An exposed phenylalanine gives this site its character: it sits in a strand between a tyrosine and a glycine, with an acidic helix close by. The target is a PqqD family protein from Dyadobacter, possibly one domain of it, and the binder is a nanobody. Every structure and every verdict on binding here comes from computation, and no experiment stands behind any of them.

Target sequence: MKYQLTSDQISSKVAGETVILNHNKGAYFGLDEVGVLIWDTLEKGPQTIDSLCDVVTQTYDVDMDTCKEDIDSLLKDLISEKLVEEIK

Starting nanobody: EVQLVESGGGVVQPGGSLRLSCAASGSTLSPSAMAWYRQAPGKQRELVALIYKGGLTESADSVKGRFTISRVNAKDTVYLQMNSLRPEDTALYYCYMEFSTDTTTEEYWGQGTLVTVSS

Here is the predicted structure of the unmutated complex.
Amino acid sequence: MKYQLTSDQISSKVAGETVILNHNKGAYFGLDEVGVLIWDTLEKGPQTIDSLCDVVTQTYDVDMDTCKEDIDSLLKDLISEKLVEEIK
Amino acid sequence: EVQLVESGGGVVQPGGSLRLSCAASGSTLSPSAMAWYRQAPGKQRELVALIYKGGLTESADSVKGRFTISRVNAKDTVYLQMNSLRPEDTALYYCYMEFSTDTTTEEYWGQGTLVTVSS
């Protein structure tokens, strides 16, 4: 399963956080440092959970199983807000 | 039965800070989302900030850069750090939590805690 950013938002960085403007809600979304790394990686193109975990574990000291669970949880959040979508 | 317990409201001068907290009791599930809403006199209730289970946050444009929502992992507790408060932030602030199962979504509201920003 691959994941990619949808085309409906604008992002910028403020003090180490990504701020995402949702055009339809007039609201801002936020991500912490790990979330920013995941978001930046997705901006390069479609990713799998495994490829995202590889990027995260190269930067942060976290075991792979925990990383996959945390990334899966964040991706579900992002999908629920239409910021990310699944592709095959 | 889930009950939400809010604290931290009060009276503060413009430019001041407050930290609201809300804890759930009686829950066997972790919330899928936690949020703070507010309602000023004569206004509709509005979302202030929300945090999802996976850590994605959402905030209203009117509080961008001033308010930060956070949660404590392994506890059903949500915080709202309010900095650079303005008179326009005066409102009754409600804690909100959502608990989802495969088939249902249950919503719970706190009683509200009053924040007054006045000189």

Residues are numbered sequentially along each chain as shown, not by an antibody scheme. The phenylalanine is F29 of the target, flanked by Y28 and G30, and the nearby helix carries D77, L78 and E81. The nanobody meets this surface mainly through CDR2. There L56 lies against F29, L31, D77, L78, E81 and L83, Y52 reaches D77 and E81, and T57 and S59 pair backbone to backbone with G30 and Y28. E58 forms a salt bridge with the target's K25 but also sits near E81, a like charge. This starting design is the first baseline.

What does a long, flexible side chain do at position 54, a glycine in CDR2? G54->M is expected to be a stronger binder, and it becomes the baseline. G54 offers only a backbone hydrogen bond to the target's D77. M54 gives that up and lies against D70, S73 and L74 instead. The neighboring G55 also loses its backbone bond to D77, and L56 loses contact with E81. The new nonpolar contact, notably with L74, probably outweighs those losses.

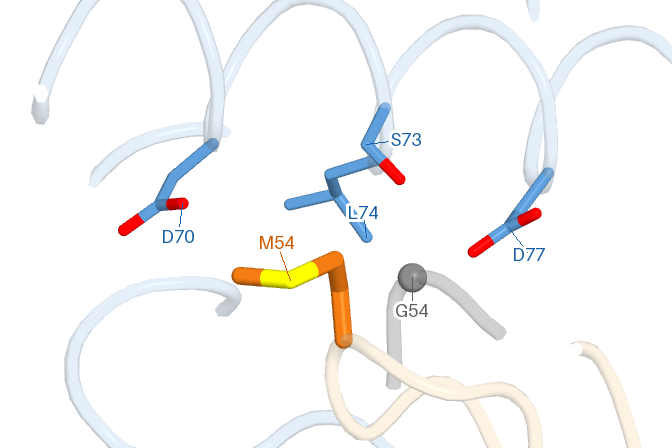
Close-up of G54->M, with the old side chain in gray, the new one in orange and target residues D70, S73, L74 and D77 in blue. Dashes in these pictures mark polar contacts in a single prediction; the text follows the consensus of the predictions, so the two can differ.

Next door in CDR2, can G55 take a small polar side chain? With G55->S, predicted affinity is essentially unchanged, so the baseline stays as it is. G55 makes only marginal contact with the target's G30, L31 and D32, while S55 rests against D32. Serine is small, which may be why it fits without gaining much.

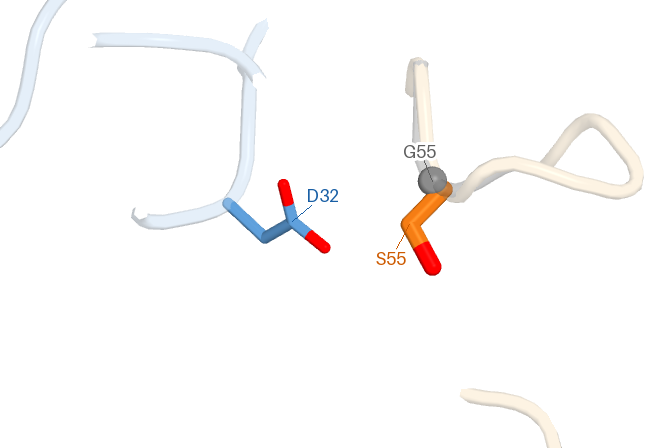
Close-up of G55->S beside target residue D32.

Suppose Y52 loses only its hydroxyl while G55 gains a large aromatic ring: how does Y52->F/G55->Y fare? The pair is predicted to weaken binding severely, and the baseline is kept. In the baseline, Y52 lies against D77 and E81 and hydrogen-bonds to S80 and E81. For the variant, the model finds no placement it can trust, so there are no new contacts to read. Phenylalanine cannot make the hydroxyl's hydrogen bonds, which may matter here, but the bulk added at 55 could be equally to blame.

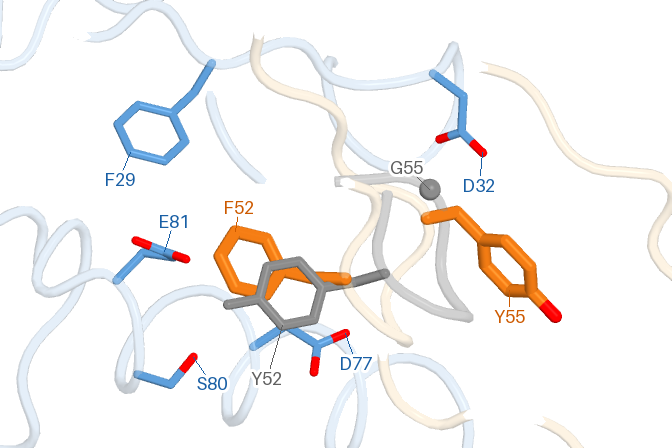
Close-up of Y52->F/G55->Y, laid onto the earlier design's pose, with target residues F29, D32, D77, S80 and E81.

Position 59, in the part of CDR2 that runs beside the target's strand, holds a serine. Does an aromatic ring there help? S59->F leaves predicted affinity about where it was, and the baseline does not change. S59 pairs backbone to backbone with Y28. F59 keeps that pairing and adds contact with the same tyrosine. The extra contact brings no clear predicted gain, and the contacts do not say why.

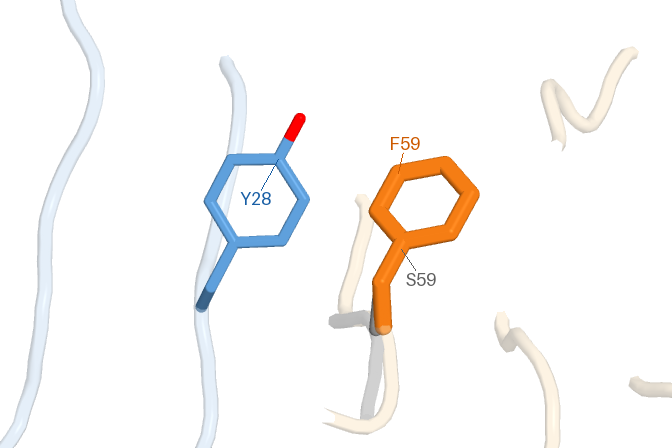
Close-up of S59->F beside target residue Y28.

What if the aromatic ring goes to 57 instead, while 59 is stripped to glycine? T57->Y/S59->G is predicted to strengthen binding and becomes the baseline. T57 pairs with the backbone of G30, and its side chain also bonds to that backbone. Y57 keeps the pairing, trades the side-chain bond for one to E17, and lies against E17, Y28 and G30. G59 still pairs with Y28 through its backbone. The larger ring likely accounts for the added contact, though the two mutations were never separated, so neither can claim the gain alone.

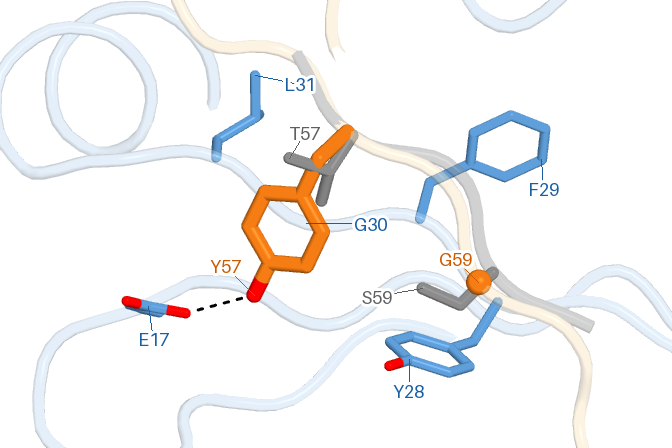
Close-up of T57->Y/S59->G, with target residues E17, Y28, F29, G30 and L31.

Can Y52 shrink to serine, keeping a hydroxyl but no ring, while G59 gains a methyl group? Y52->S/G59->A is expected to be a much weaker binder, and the baseline stands. Y52's contacts with D77 and E81, and its hydrogen bonds to S80 and E81, have no reliable replacement, since the variant's pose is unsettled. Serine is probably too short to do a tyrosine's work, although the change at 59 came along with it.

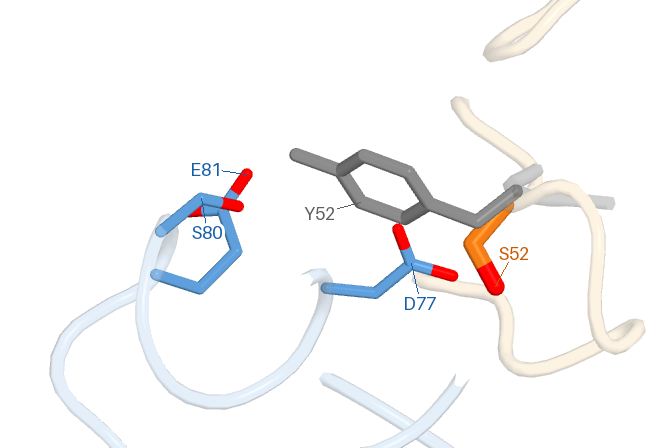
Close-up of Y52->S, laid onto the earlier design's pose, with target residues D77, S80 and E81.

How does the site respond to a greasy side chain at 55 together with an acid at 57? For G55->L/Y57->E, predicted affinity is far lower, and the mutations are not carried forward. The baseline's Y57 hydrogen-bonds to E17 and lies against E17, Y28 and G30, whereas G55 touches the target only lightly. No dependable pose emerges for the variant. A glutamate facing the target's E17 would set two negative charges near each other, a plausible cost, but leucine at 55 may share the blame.

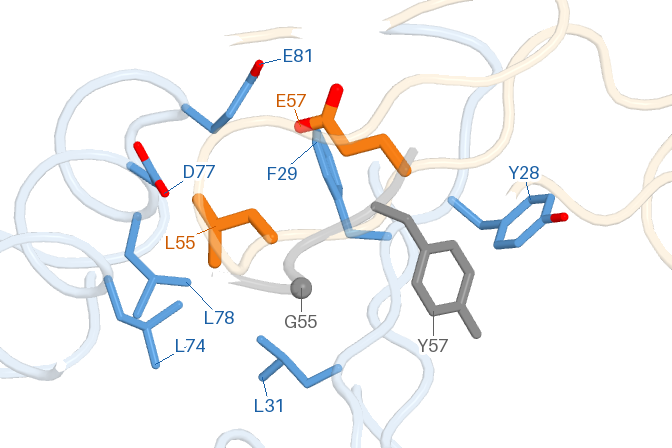
Close-up of G55->L/Y57->E, laid onto the earlier design's pose, with target residues Y28, F29, L31, L74, D77, L78 and E81.

L56 sits in the middle of the CDR2 contact. Would a polar side chain of similar size serve there? L56->N is predicted to weaken binding drastically, so the baseline keeps its leucine. L56 lies against F29, L31, D77 and L78, a largely nonpolar set of neighbors. With asparagine, the model no longer commits to a binding pose. Placing a polar amide among those greasy residues is the likely problem, and here no second mutation clouds the reading.

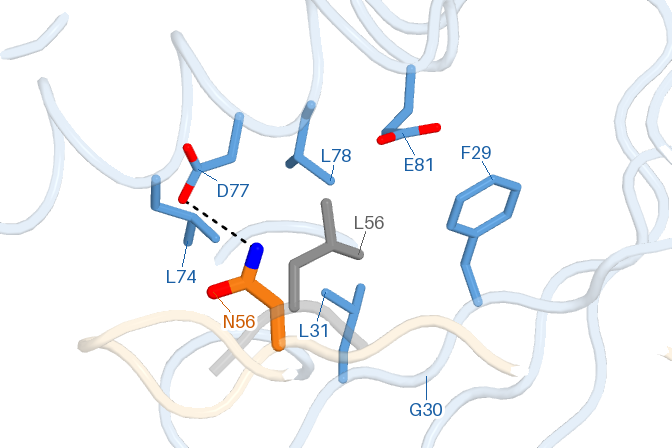
Close-up of L56->N, with target residues F29, G30, L31, L74, D77, L78 and E81.

Does threonine, with a hydroxyl and a methyl group, manage at 52 on its own? Y52->T is expected to bind far more weakly, and the baseline is unchanged. At stake are Y52's contacts with D77 and E81 and its hydrogen bonds to S80 and E81, and the model gives no firm pose in which threonine recovers them. Threonine has a hydroxyl but neither the ring nor the reach of tyrosine, which probably explains the drop. This single mutation ties a large predicted loss to position 52 itself.

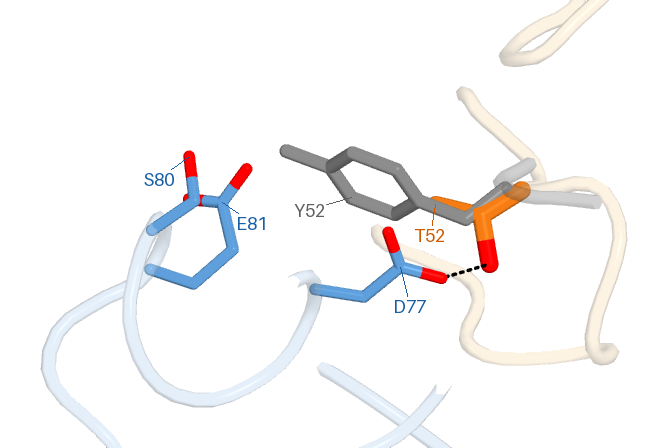
Close-up of Y52->T, with target residues D77, S80 and E81.

What if 52 becomes a small nonpolar residue and 58, the glutamate near both K25 and E81, becomes tryptophan? With Y52->V/E58->W, predicted affinity falls steeply, and the baseline remains. E58 forms a salt bridge with K25 and touches A27 and F29, despite its like charge near E81. The variant yields no credible pose. Valine can form no side-chain hydrogen bonds in place of Y52's, which may be enough to explain the loss, and the effect of tryptophan at 58 cannot be read separately.

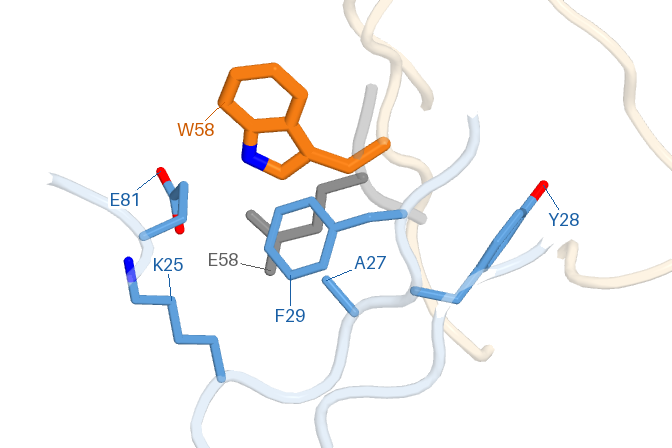
Close-up of E58->W, with target residues K25, A27, Y28, F29 and E81.

Away from CDR2, does shortening an acid in CDR3 matter? E106->D makes no real difference to predicted affinity, and the baseline carries on as before. Neither E106 nor D106 holds a steady contact with the target. The charge is the same and the side chain only slightly shorter, so a flat result is unsurprising.

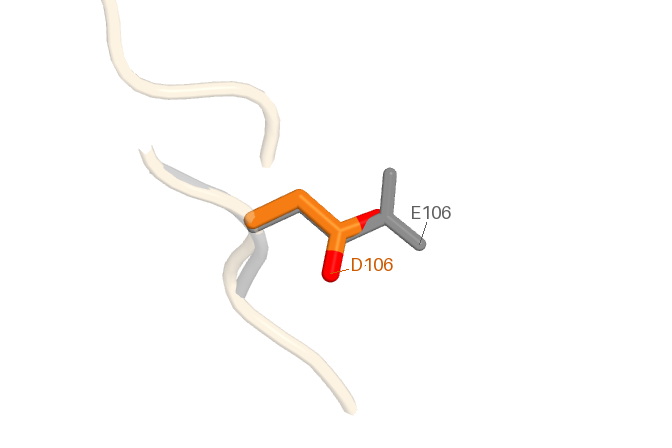
Close-up of E106->D, where no target residue is close enough to be drawn.

Can leucine, greasy but not aromatic, stand in for Y52 while G59 returns to serine? Y52->L/G59->S is predicted to be a much weaker binder, and it is set aside. Y52's hydrogen bonds to S80 and E81 are beyond a leucine side chain, and the model settles on no pose. Serine at 59 was present in earlier baselines, which makes the loss of tyrosine the likelier culprit, though the pair does not prove it.

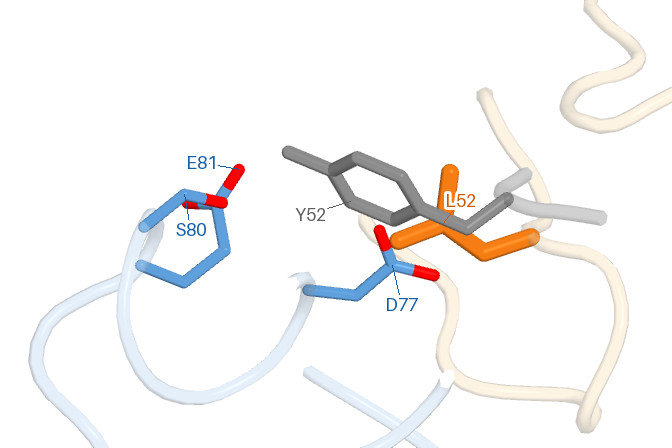
Close-up of Y52->L, with target residues D77, S80 and E81.

The nearby helix is acidic, so do two positive charges suit it? Y52->K/G55->R is expected to cost a great deal of binding, and the baseline holds. Lysine at 52 might look attractive beside D77 and E81, and arginine at 55 beside D32, yet no trustworthy pose results. Opposite charge alone apparently does not replace what Y52's ring and hydroxyl supply, although the large side chain at 55 may also contribute.

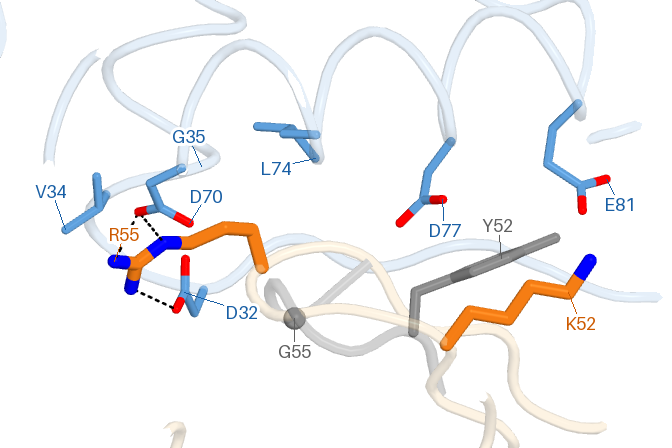
Close-up of Y52->K/G55->R, with target residues D32, V34, G35, D70, L74, D77 and E81.

If Y57 is useful as an aromatic, would the larger tryptophan do as well, with isoleucine at 55? G55->I/Y57->W is predicted to weaken binding greatly, and neither mutation is kept. The baseline's Y57 bonds to E17, lies against Y28 and G30, and pairs with G30's backbone. None of this can be confirmed for W57, because the pose is not resolved. Either the bulkier ring or the branched side chain at 55 could be responsible, and the contacts do not say which.

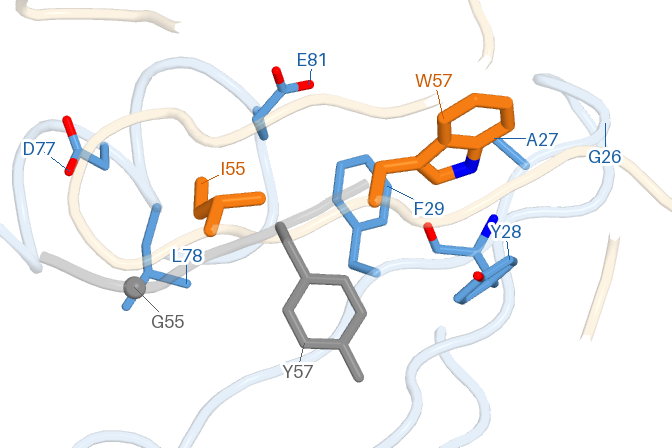
Close-up of G55->I/Y57->W, laid onto the earlier design's pose, with target residues G26, A27, Y28, F29, D77, L78 and E81.

Is it enough for 56 to be nonpolar, or does size count too? L56->V sends predicted affinity sharply down, and leucine stays in the baseline. L56 touches F29, L31, D77 and L78, and no confident arrangement is found with valine in its place. Valine is just as greasy but shorter, so it probably fills the space between these residues less well.

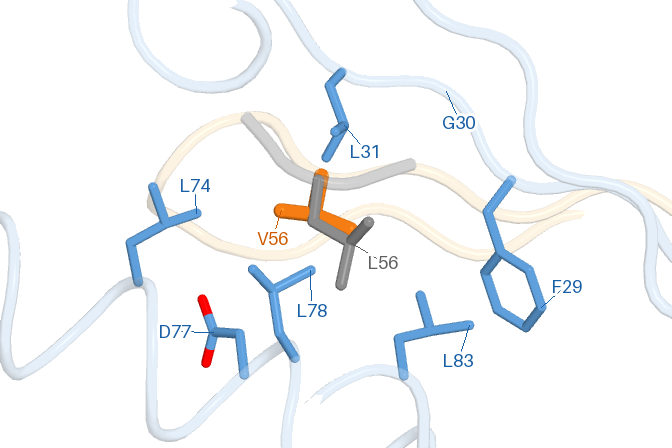
Close-up of L56->V, with target residues F29, G30, L31, L74, D77, L78 and L83.

What follows when 56 grows into an aromatic ring and 58 reverses its charge? L56->F/E58->K is expected to be a stronger binder, and it becomes the baseline. F56 keeps all of leucine's neighbors and adds L74, E81 and L83. K58 gives up the salt bridge with K25 and forms one with E81, while still lying against F29. M54 loses its contact with S73. A wider nonpolar surface and a like charge turned into an opposite one both make sense here, but the gain belongs to the pair.

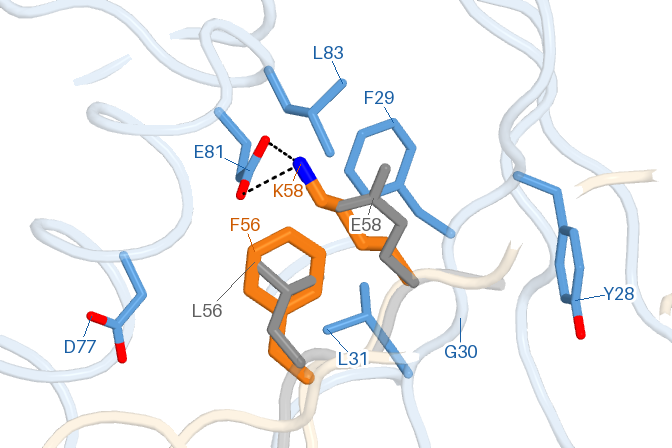
Close-up of L56->F/E58->K, with target residues Y28, F29, G30, L31, D77, E81 and L83.

Could a short acid replace Y57 in this newer baseline? Y57->D lowers predicted affinity, a plain loss though not a collapse, and tyrosine is retained. D57 still pairs with G30's backbone and touches that glycine, but the hydrogen bond to E17 and the contact with Y28 are gone. The framework residue D61 also loses its contact with A27. A small, negatively charged side chain can offer little to an aromatic ring or to another acid, which likely explains the drop.

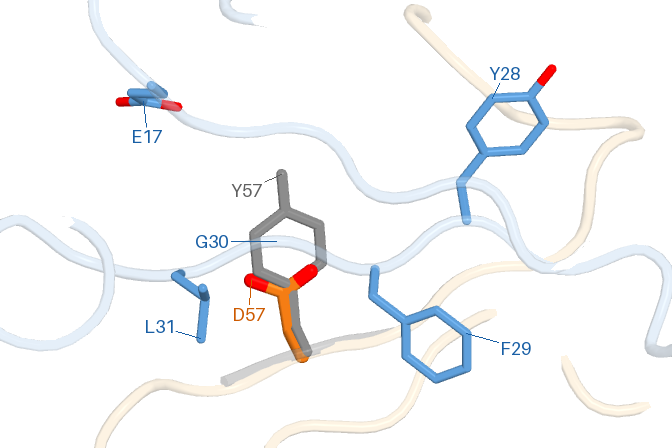
Close-up of Y57->D, with target residues E17, Y28, F29, G30 and L31.

Does the CDR3 acid matter any more now that CDR2 has changed? E106->D again leaves predicted affinity level, and the baseline is not replaced. As before, neither side chain holds a steady contact with the target, so there is little for the mutation to alter.

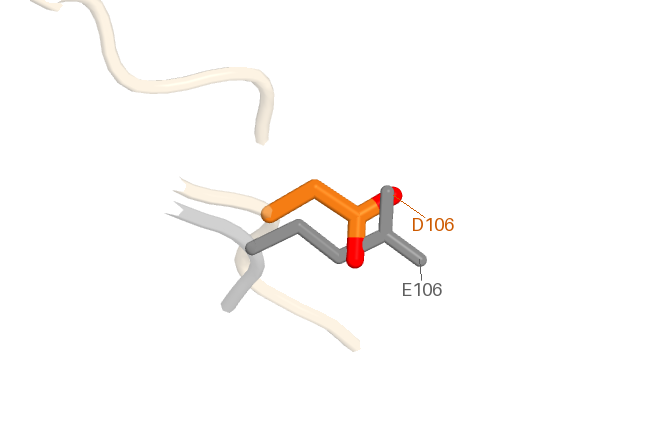
Close-up of E106->D in the newer baseline, where no target residue is close enough to be drawn.

Which design comes out on top? It is the baseline carrying G54->M, L56->F, T57->Y, E58->K and S59->G, and it is predicted to bind far more strongly than the starting nanobody.

EVQLVESGGGVVQPGGSLRLSCAASGSTLSPSAMAWYRQAPGKQRELVALIYKMGFYKGADSVKGRFTISRVNAKDTVYLQMNSLRPEDTALYYCYMEFSTDTTTEEYWGQGTLVTVSS

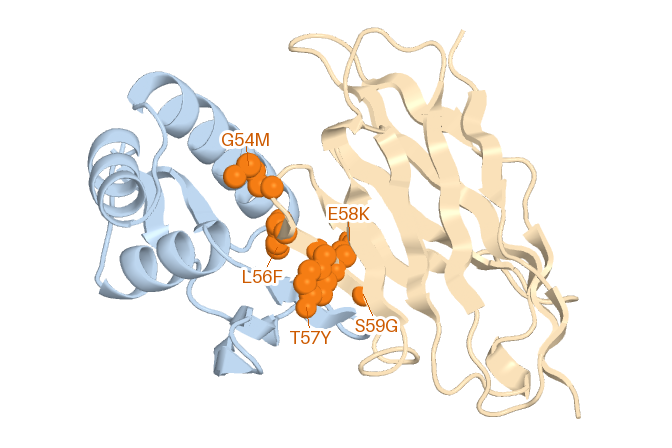
The whole final complex, with the target in pale blue, the binder in pale orange and the side chains that differ from the start as orange spheres.

What, then, does this target want from a binder? The predictions favor a CDR2 that lays nonpolar and aromatic side chains over F29 and the neighboring helix while pairing its backbone with the strand at Y28 and G30.

Position 56 is the center. It needs a large nonpolar side chain: leucine serves, phenylalanine does well alongside lysine at 58, and asparagine and valine each fail on their own. Position 52 favors tyrosine, whose ring meets D77 and E81 and which hydrogen-bonds to E81. Every replacement tried there is predicted to be far worse, though only threonine was tested alone. Position 54 rewards methionine, which reaches D70 and L74.

At 57, tyrosine is the best side chain seen, touching Y28 and G30 and bonding to E17. Aspartate is weaker by itself, while glutamate and tryptophan failed only in company with changes at 55. At 58, a positive charge suits E81, though lysine's benefit was never separated from that of phenylalanine at 56. Position 59 mainly supplies backbone pairing with Y28, and serine, phenylalanine and glycine all preserve it.

What to avoid? The predictions warn against small or polar side chains at 56, any loss of tyrosine at 52, and acids at 57 facing E17. Bulk at 55 is a suspect rather than a proven fault: serine is tolerated there, but the larger residues were only tried beside other mutations. Swapping glutamate for aspartate at 106 in CDR3 changes little, so the predictions point to CDR2 as the place to spend effort.